The target is a cytosolic fatty-acid binding proteins domain-containing protein from Serrasalmidae.

Target sequence: MEAFFGNWKLVSSENFEEYMRTIGWAEEVVQIGNIVTPVLSIYQDGEKLVMKLKTSVFSSEKSFVLGEEFDENFAGQKYRSVINLDDGKLVQTQKWDGKMTVQTRKIQDGKMILTLSYKDTVAVRTYEKMAD

Starting minibinder sequence: GDDDEDSEEVRQLRRVVLLMAERLARDPENAPLARRYRRAAEEGTAREVARWARRALLRVAGYADLRADLERERERELRQ

Structure prediction before any mutation:
């Protein structure tokens, strides 16, 4: 888990527009999502873990305990979410309306690789750790 | 001018804000609001453009924090 702690800047993105459209996010969300380059901060706050996403346009934050379901609102969509550490990967499952999307984070060669999956669509977003 | 110093991100955000203005202008009831979006896209600073992009998100997608703000704004609009 500690390998994920820090501040991470998005440096590349593949197929994220298709993922957003297949999920069904609104056009303005898709367009802005394609434009912004987020900083993702991951840290521990007491018994909880925190993920903060910051961009020039919006910010969002979630606080959670591994393995415990929680309510999440993101990109105009309400989810029932759970985040687990599975074989060294940080895996989030988001469920809504009988549907499911998965985000998997792994550390590879000093980078954080985020894979987003929904139906046949797979997006990959690569983050680099920022200097403290 | 100042527009010559826009980052690529800011230039793209101006296009999104302008797109929102064009969509709003399709309904005459939204003409005043459409003009505000257009002015922000054409004349706004980078910070103003980002703010209007956030307002566009408020209208079309309720992020948890933004949905509550929209409900408070609606309540204020109903008051005299």

All structures and outcomes here are computed predictions, with no binding measurements behind them.

## Trial 1

The starting design is the current lead. R23→Y replaces a binder arginine in helix 1 that forms a salt bridge with target E28. Against the current lead, the variant roughly ties on predicted affinity and is not kept. Y23 finds no lasting contact and the binder shifts, so the salt bridge appears dispensable here.

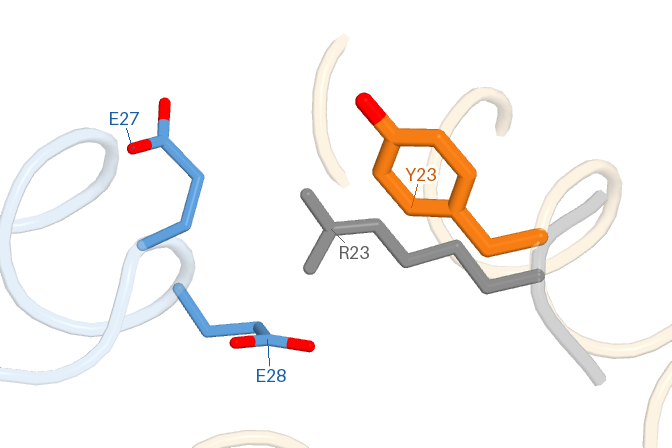
R23→Y, with the old side chain gray, the new one orange, and target E27 and E28 blue. Each close-up shows one of several predicted models, with close polar atoms joined by dashes; the text goes by what most predictions agree on, which may be fewer bonds.

## Trial 2

Consider R23→H + L57→K. Binder R23 pairs with target E28, while L57, in helix 3, rests against target V29, I32 and F58. Predicted affinity falls far below the current lead's. The variant cannot be placed reliably. Burying a lysine among hydrophobic residues is probably costly, though either replacement could be responsible.

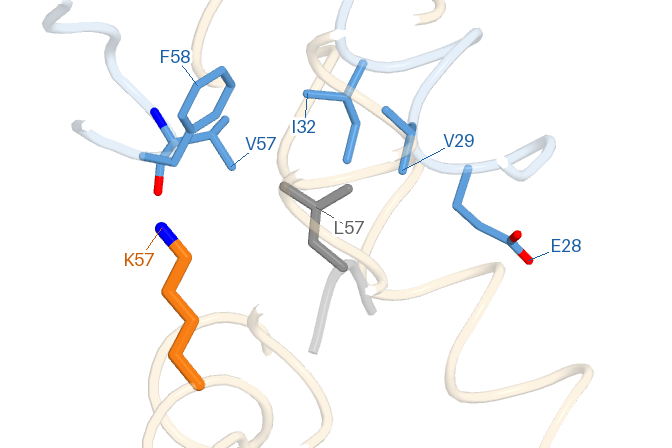
L57→K, overlaid on the earlier pose, with target V29, I32 and F58.

## Trial 3

Should R23→I be made, again removing the partner of target E28, recognition of the target is predicted to deteriorate sharply. No dependable binding arrangement emerges. Since tyrosine also gives up the salt bridge, the cause may be isoleucine's β-branched shape.

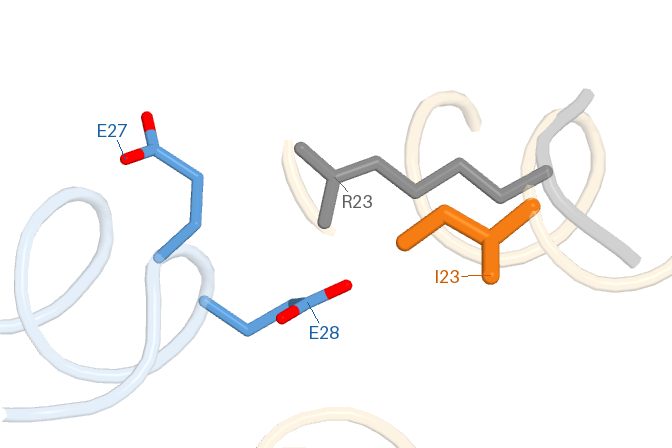
R23→I, overlaid on the earlier pose, with target E27 and E28.

## Trial 4

L57→I + Y63→T changes the leucine touching target V29, I32 and F58, and a binder loop tyrosine touching target A75. Against the current lead, the variant loses on predicted affinity. I57 keeps V29 and I32 but misses F58, and T63 has no stable partner. Reduced packing is a plausible cause, but this trial cannot separate the replacements.

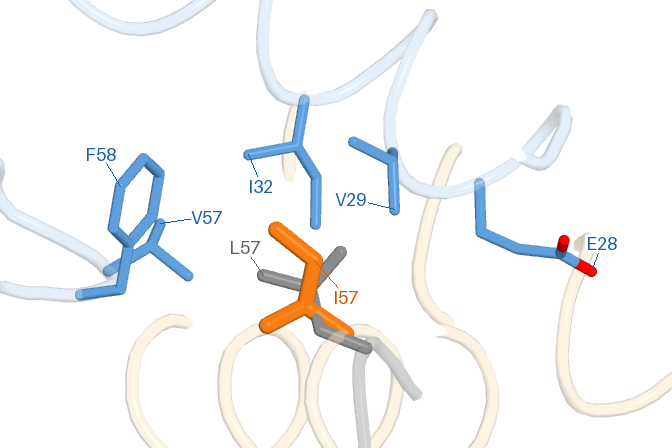
L57→I beside target V29, I32 and F58.

## Trial 5

Consider V60→S, at a helix 3 valine that meets target A26 and E28. Relative to the current lead, predicted affinity is raised, and the replacement is kept. S60 lies against E28 alone, and binder V16 loses target I32. A smaller side chain may fit better beside the glutamate, though the contacts do not explain the gain.

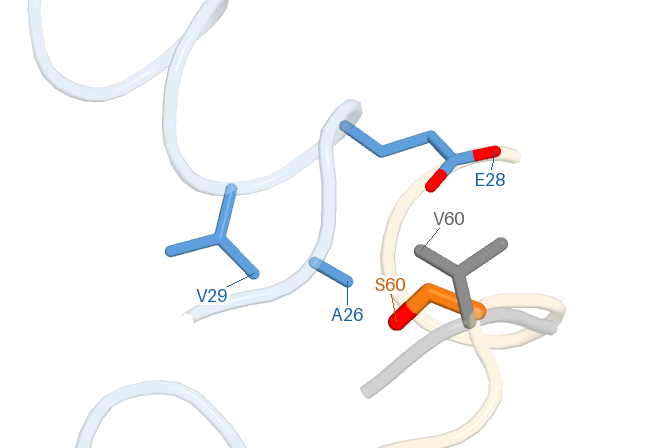
V60→S beside target A26, E28 and V29.

## Trial 6

Should L57→I be made alone, at the leucine facing target V29, I32 and F58, recognition is predicted to improve. This variant becomes the current lead. I57 touches only V29 and I32, so the contacts offer no clear reason. The result points to Y63→T as the liability in trial 4, although position 60 differs between the two.

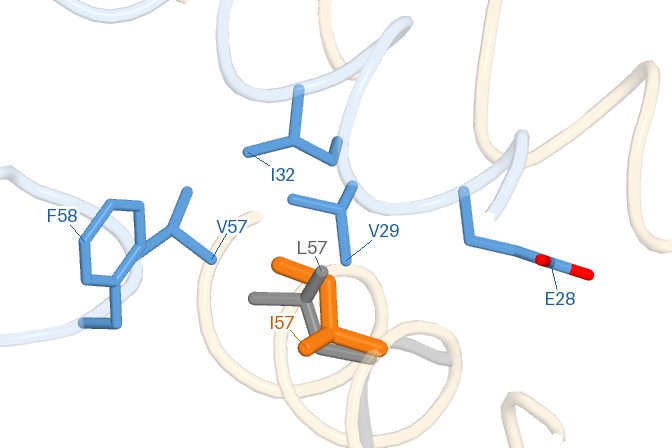
L57→I among target E28, V29, I32, V57 and F58.

## Trial 7

L19→R + A50→I replaces a helix 1 leucine with no regular target contact and a helix 3 alanine that grazes target S56 and V57. Against the current lead, the variant wins on predicted affinity, and both replacements carry forward.

R19 hydrogen-bonds to target Q31, and I50 leans on target S56. Binder L13 and V16 gain target I32, and binder R54 hydrogen-bonds to the backbone of target V57. Binder E9 and V16 lose target T37 and I35, respectively. Both helices may be better seated, but neither replacement can take sole credit.

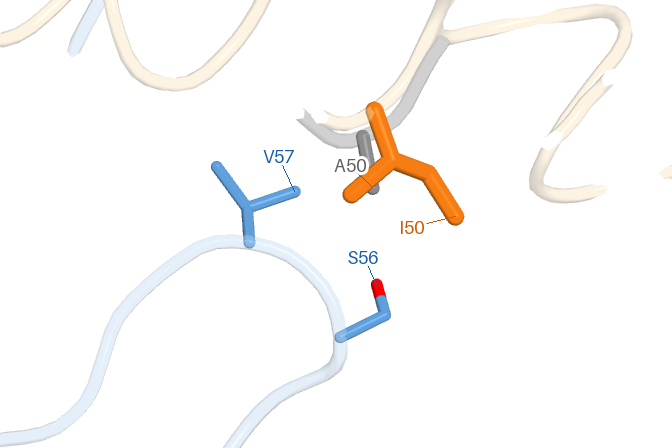
A50→I beside target S56 and V57.

## Trial 8

Consider Q12→M + A56→L. Binder Q12 rests on target I35, and binder A56 just brushes target E28. Relative to the current lead, predicted affinity is lowered. M12 keeps I35, L56 reaches target E28 and I32, and binder V16 gains E28. Binder S60, however, loses the packing and hydrogen bond it has with E28 in the current lead, suggesting that the leucine crowds this spot.

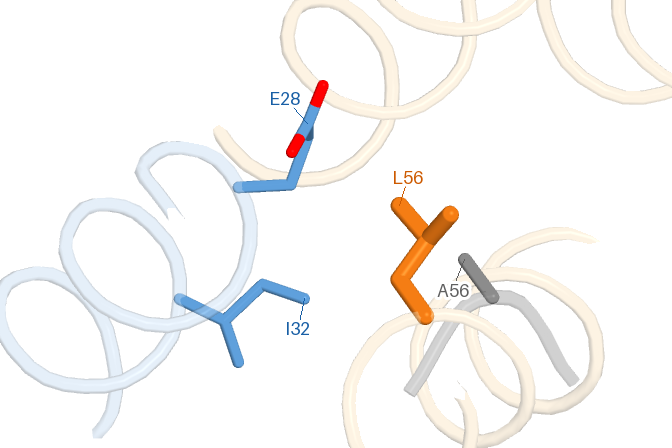
A56→L beside target E28 and I32.

## Trial 9

Binder I50 touches target S56, while binder R54 lies against target V57 and hydrogen-bonds to its backbone. Should I50→A + R54→I be made, recognition is expected to deteriorate greatly. A50 only skims the target, and I54 keeps V57 without the hydrogen bond. The binder shifts, and its I57 loses target F58, which it reaches in the current lead. The backbone bond may help position helix 3, though its effect is not isolated.

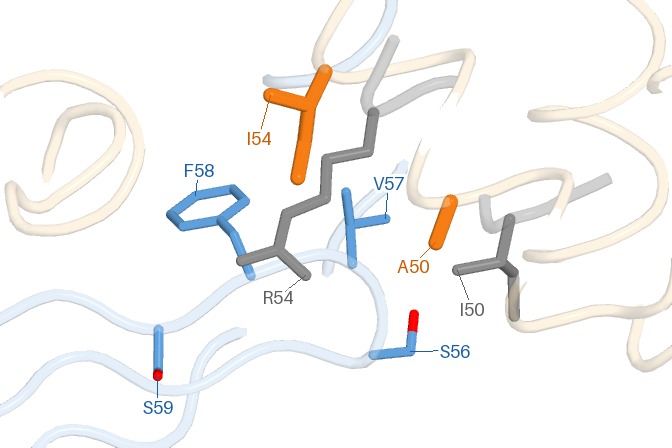
R54→I and I50→A with target S56, V57, F58 and S59.

## Trial 10

A53→Y + S60→H enlarges two helix 3 residues, one touching target V57 and the other hydrogen-bonded to target E28. Against the current lead, the variant loses heavily on predicted affinity. Its position on the target is uncertain. One or both rings probably need more room than this face allows.

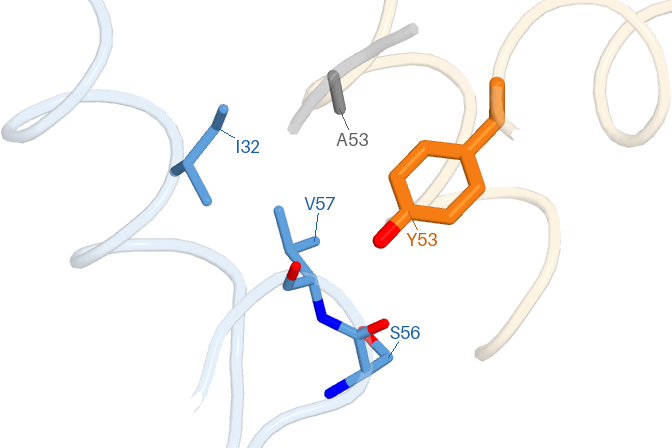
A53→Y, overlaid on the earlier pose, with target I32, S56 and V57.

## Trial 11

Consider M20→Y + I57→L. Binder M20, in helix 1, contacts target E28, and binder I57 contacts target V29, I32 and F58. Predicted affinity is raised, making this the current lead. Both new residues keep the same partners, while binder I50 and A53 lose target S56 and V57, respectively. The contacts do not explain the gain, and neither replacement is tested alone in this background.

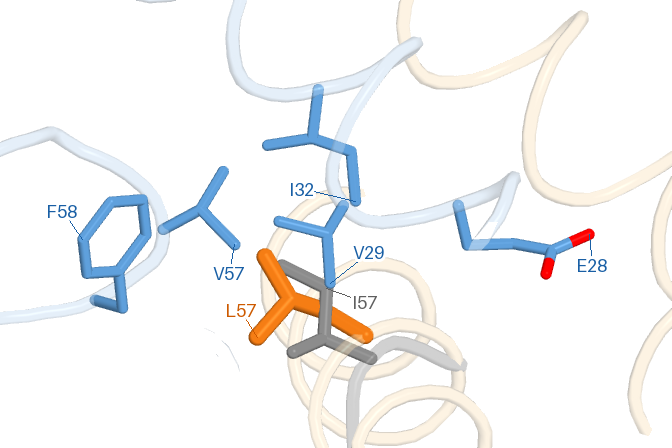
I57→L beside target V29, I32 and F58.

## Trial 12

Binder Q12 touches target I35, and binder S60 hydrogen-bonds to target E28. Should Q12→W + S60→L be made, recognition is predicted to deteriorate severely. W12 adds target N34 and a hydrogen bond to the backbone of target Q31, while L60 meets target E28 and V29 without a hydrogen bond. Other contacts form too, but binder L13 loses target I32, and binder R23 loses target E27. The added bulk may disturb the fit despite the new contacts.

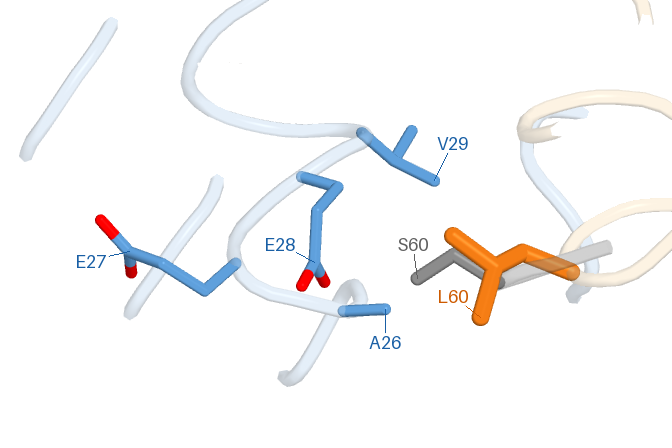
S60→L beside target A26, E27, E28 and V29.

## Trial 13

L13→E + S60→V replaces a helix 1 leucine nestled among target I32, I35 and V57, and the serine bonded to target E28. Against the current lead, the variant loses by a wide margin on predicted affinity. No trustworthy placement results. A charge in that hydrophobic patch is a likely cause, and valine at 60 is already disfavored in trial 5.

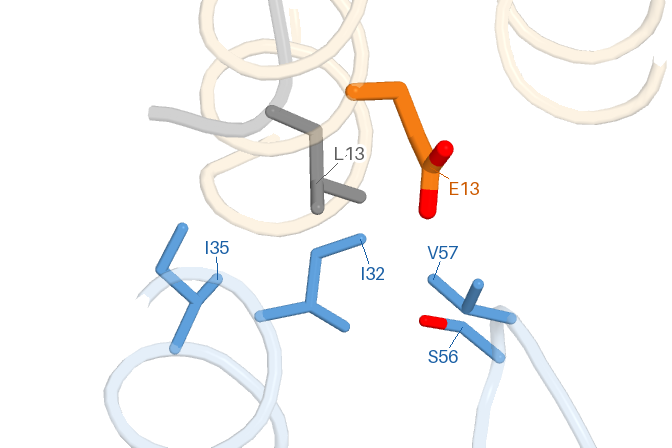
L13→E, overlaid on the earlier pose, with target I32, I35, S56 and V57.

## Trial 14

Consider L13→W + S60→T, at the same leucine against target I32, I35 and V57 and the same serine against target E28. Relative to the current lead, predicted affinity is greatly lowered. W13 keeps I35 and V57, loses I32 and hydrogen-bonds to target S56, while T60 touches E28 without bonding. The binder docks differently, perhaps because tryptophan is too large, though threonine may contribute.

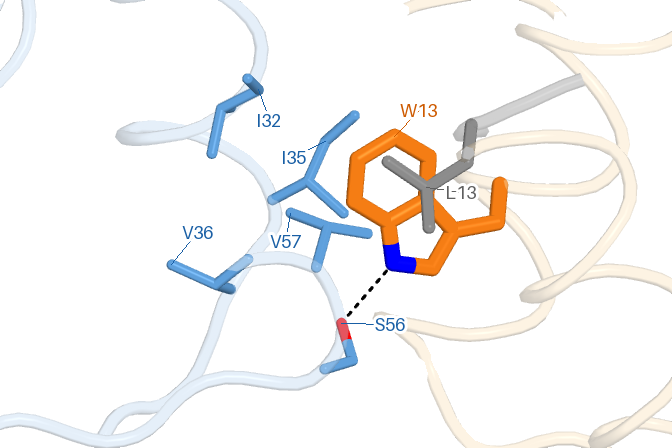
L13→W beside target I32, I35, S56 and V57.

## Trial 15

Should S60→A be made, removing the hydroxyl that bonds to target E28, recognition is predicted to continue essentially unaltered. The current lead stays. A60 still touches E28, while binder R23 loses target E27. Small size seems to matter more here than the hydrogen bond.

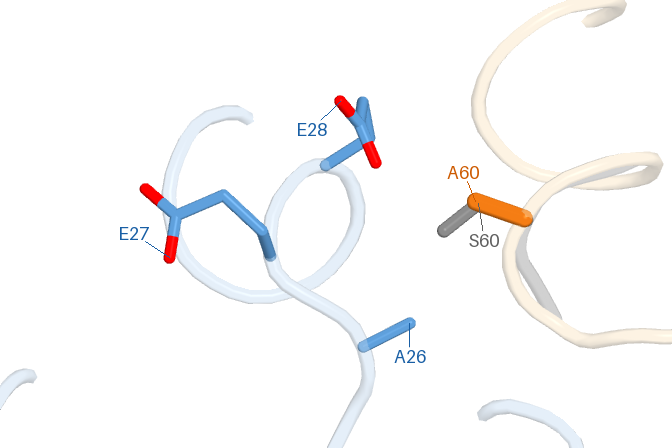
S60→A beside target A26, E27 and E28.

## Trial 16

L57→M replaces the binder leucine lying on target V29, I32 and F58. Against the current lead, the variant about ties on predicted affinity, so leucine stays. M57 keeps the same partners, suggesting that this patch accepts various nonpolar side chains of similar size.

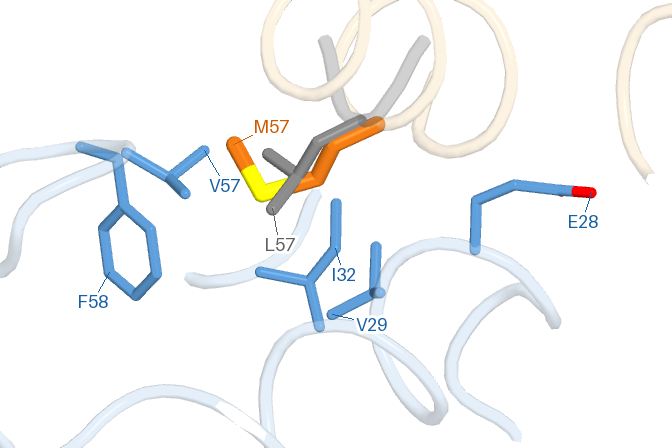
L57→M beside target V29, I32 and F58.

## Trial 17

Consider S60→P, again at the serine bonded to target E28. Relative to the current lead, predicted affinity is lowered. P60 touches target A26 instead. Alanine tolerates losing the hydrogen bond, so the likelier costs are lost packing against E28 or distortion of helix 3.

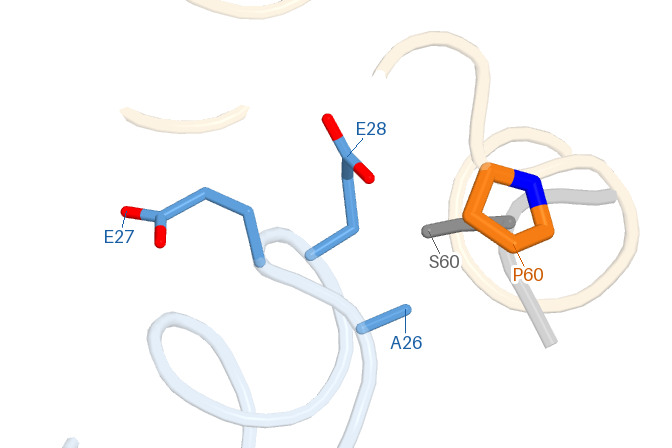
S60→P beside target A26, E27 and E28.

## Trial 18

Binder R19 hydrogen-bonds to target Q31. Should R19→Q be made, recognition is expected to remain about the same, and the current lead is retained. Q19 also bonds to Q31, so a positive charge appears unnecessary.

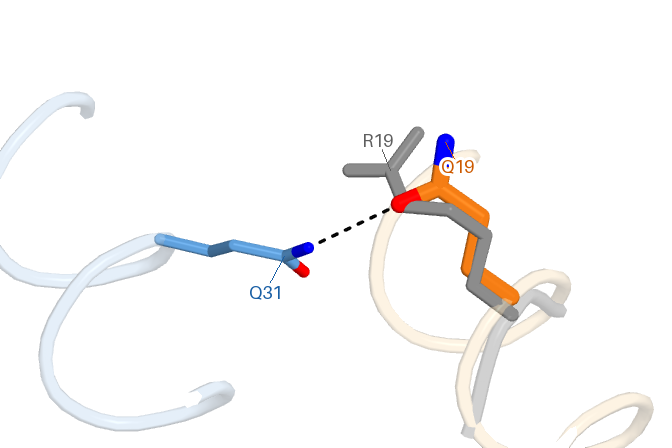
R19→Q beside target Q31.

## What the predictions favor

The best design is the trial 11 variant. It differs from the start by L19→R + M20→Y + A50→I + V60→S and has far better predicted affinity, with a confidently modelled interface.

Final sequence: GDDDEDSEEVRQLRRVVLRYAERLARDPENAPLARRYRRAAEEGTAREVIRWARRALLRSAGYADLRADLERERERELRQ

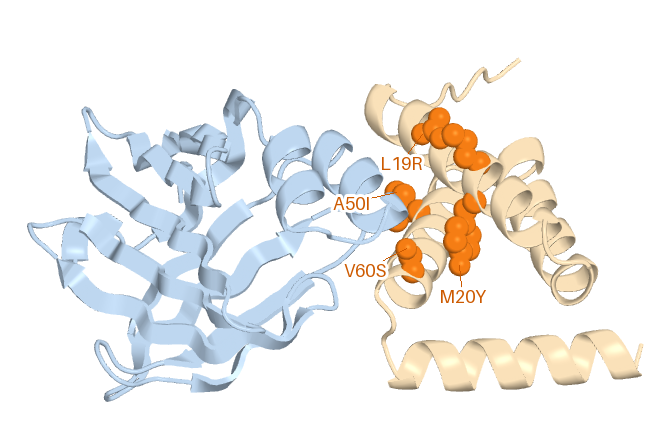
The final complex, with the target pale blue, the binder pale orange, and side chains that differ from the start as orange spheres.

The predictions favor medium-sized nonpolar side chains over the target's hydrophobic patch. Binder L13 covers target I32, I35 and V57, supported by binder Q12 and V16. Binder position 57 faces target V29, I32 and F58 and accepts leucine, isoleucine or methionine. Variants with a charge at either position, or tryptophan at 13, fare far worse, though each carries a second replacement.

Beside target E28, the favored choice at binder position 60 is serine or alanine, rather than valine or proline. The best design also meets E28 with Y20 and R23. Tyrosine is tolerated at 23, but isoleucine is not.

Around this core, the favored design hydrogen-bonds from E9 to target S56, from R54 to the backbone of target V57, and from position 19 to target Q31, where arginine or glutamine serves. Binder Y63, against target G76, is probably worth keeping. Paired replacements that add bulk at binder positions 12, 53, 56 or 60 all lower predicted affinity, even when they create new contacts.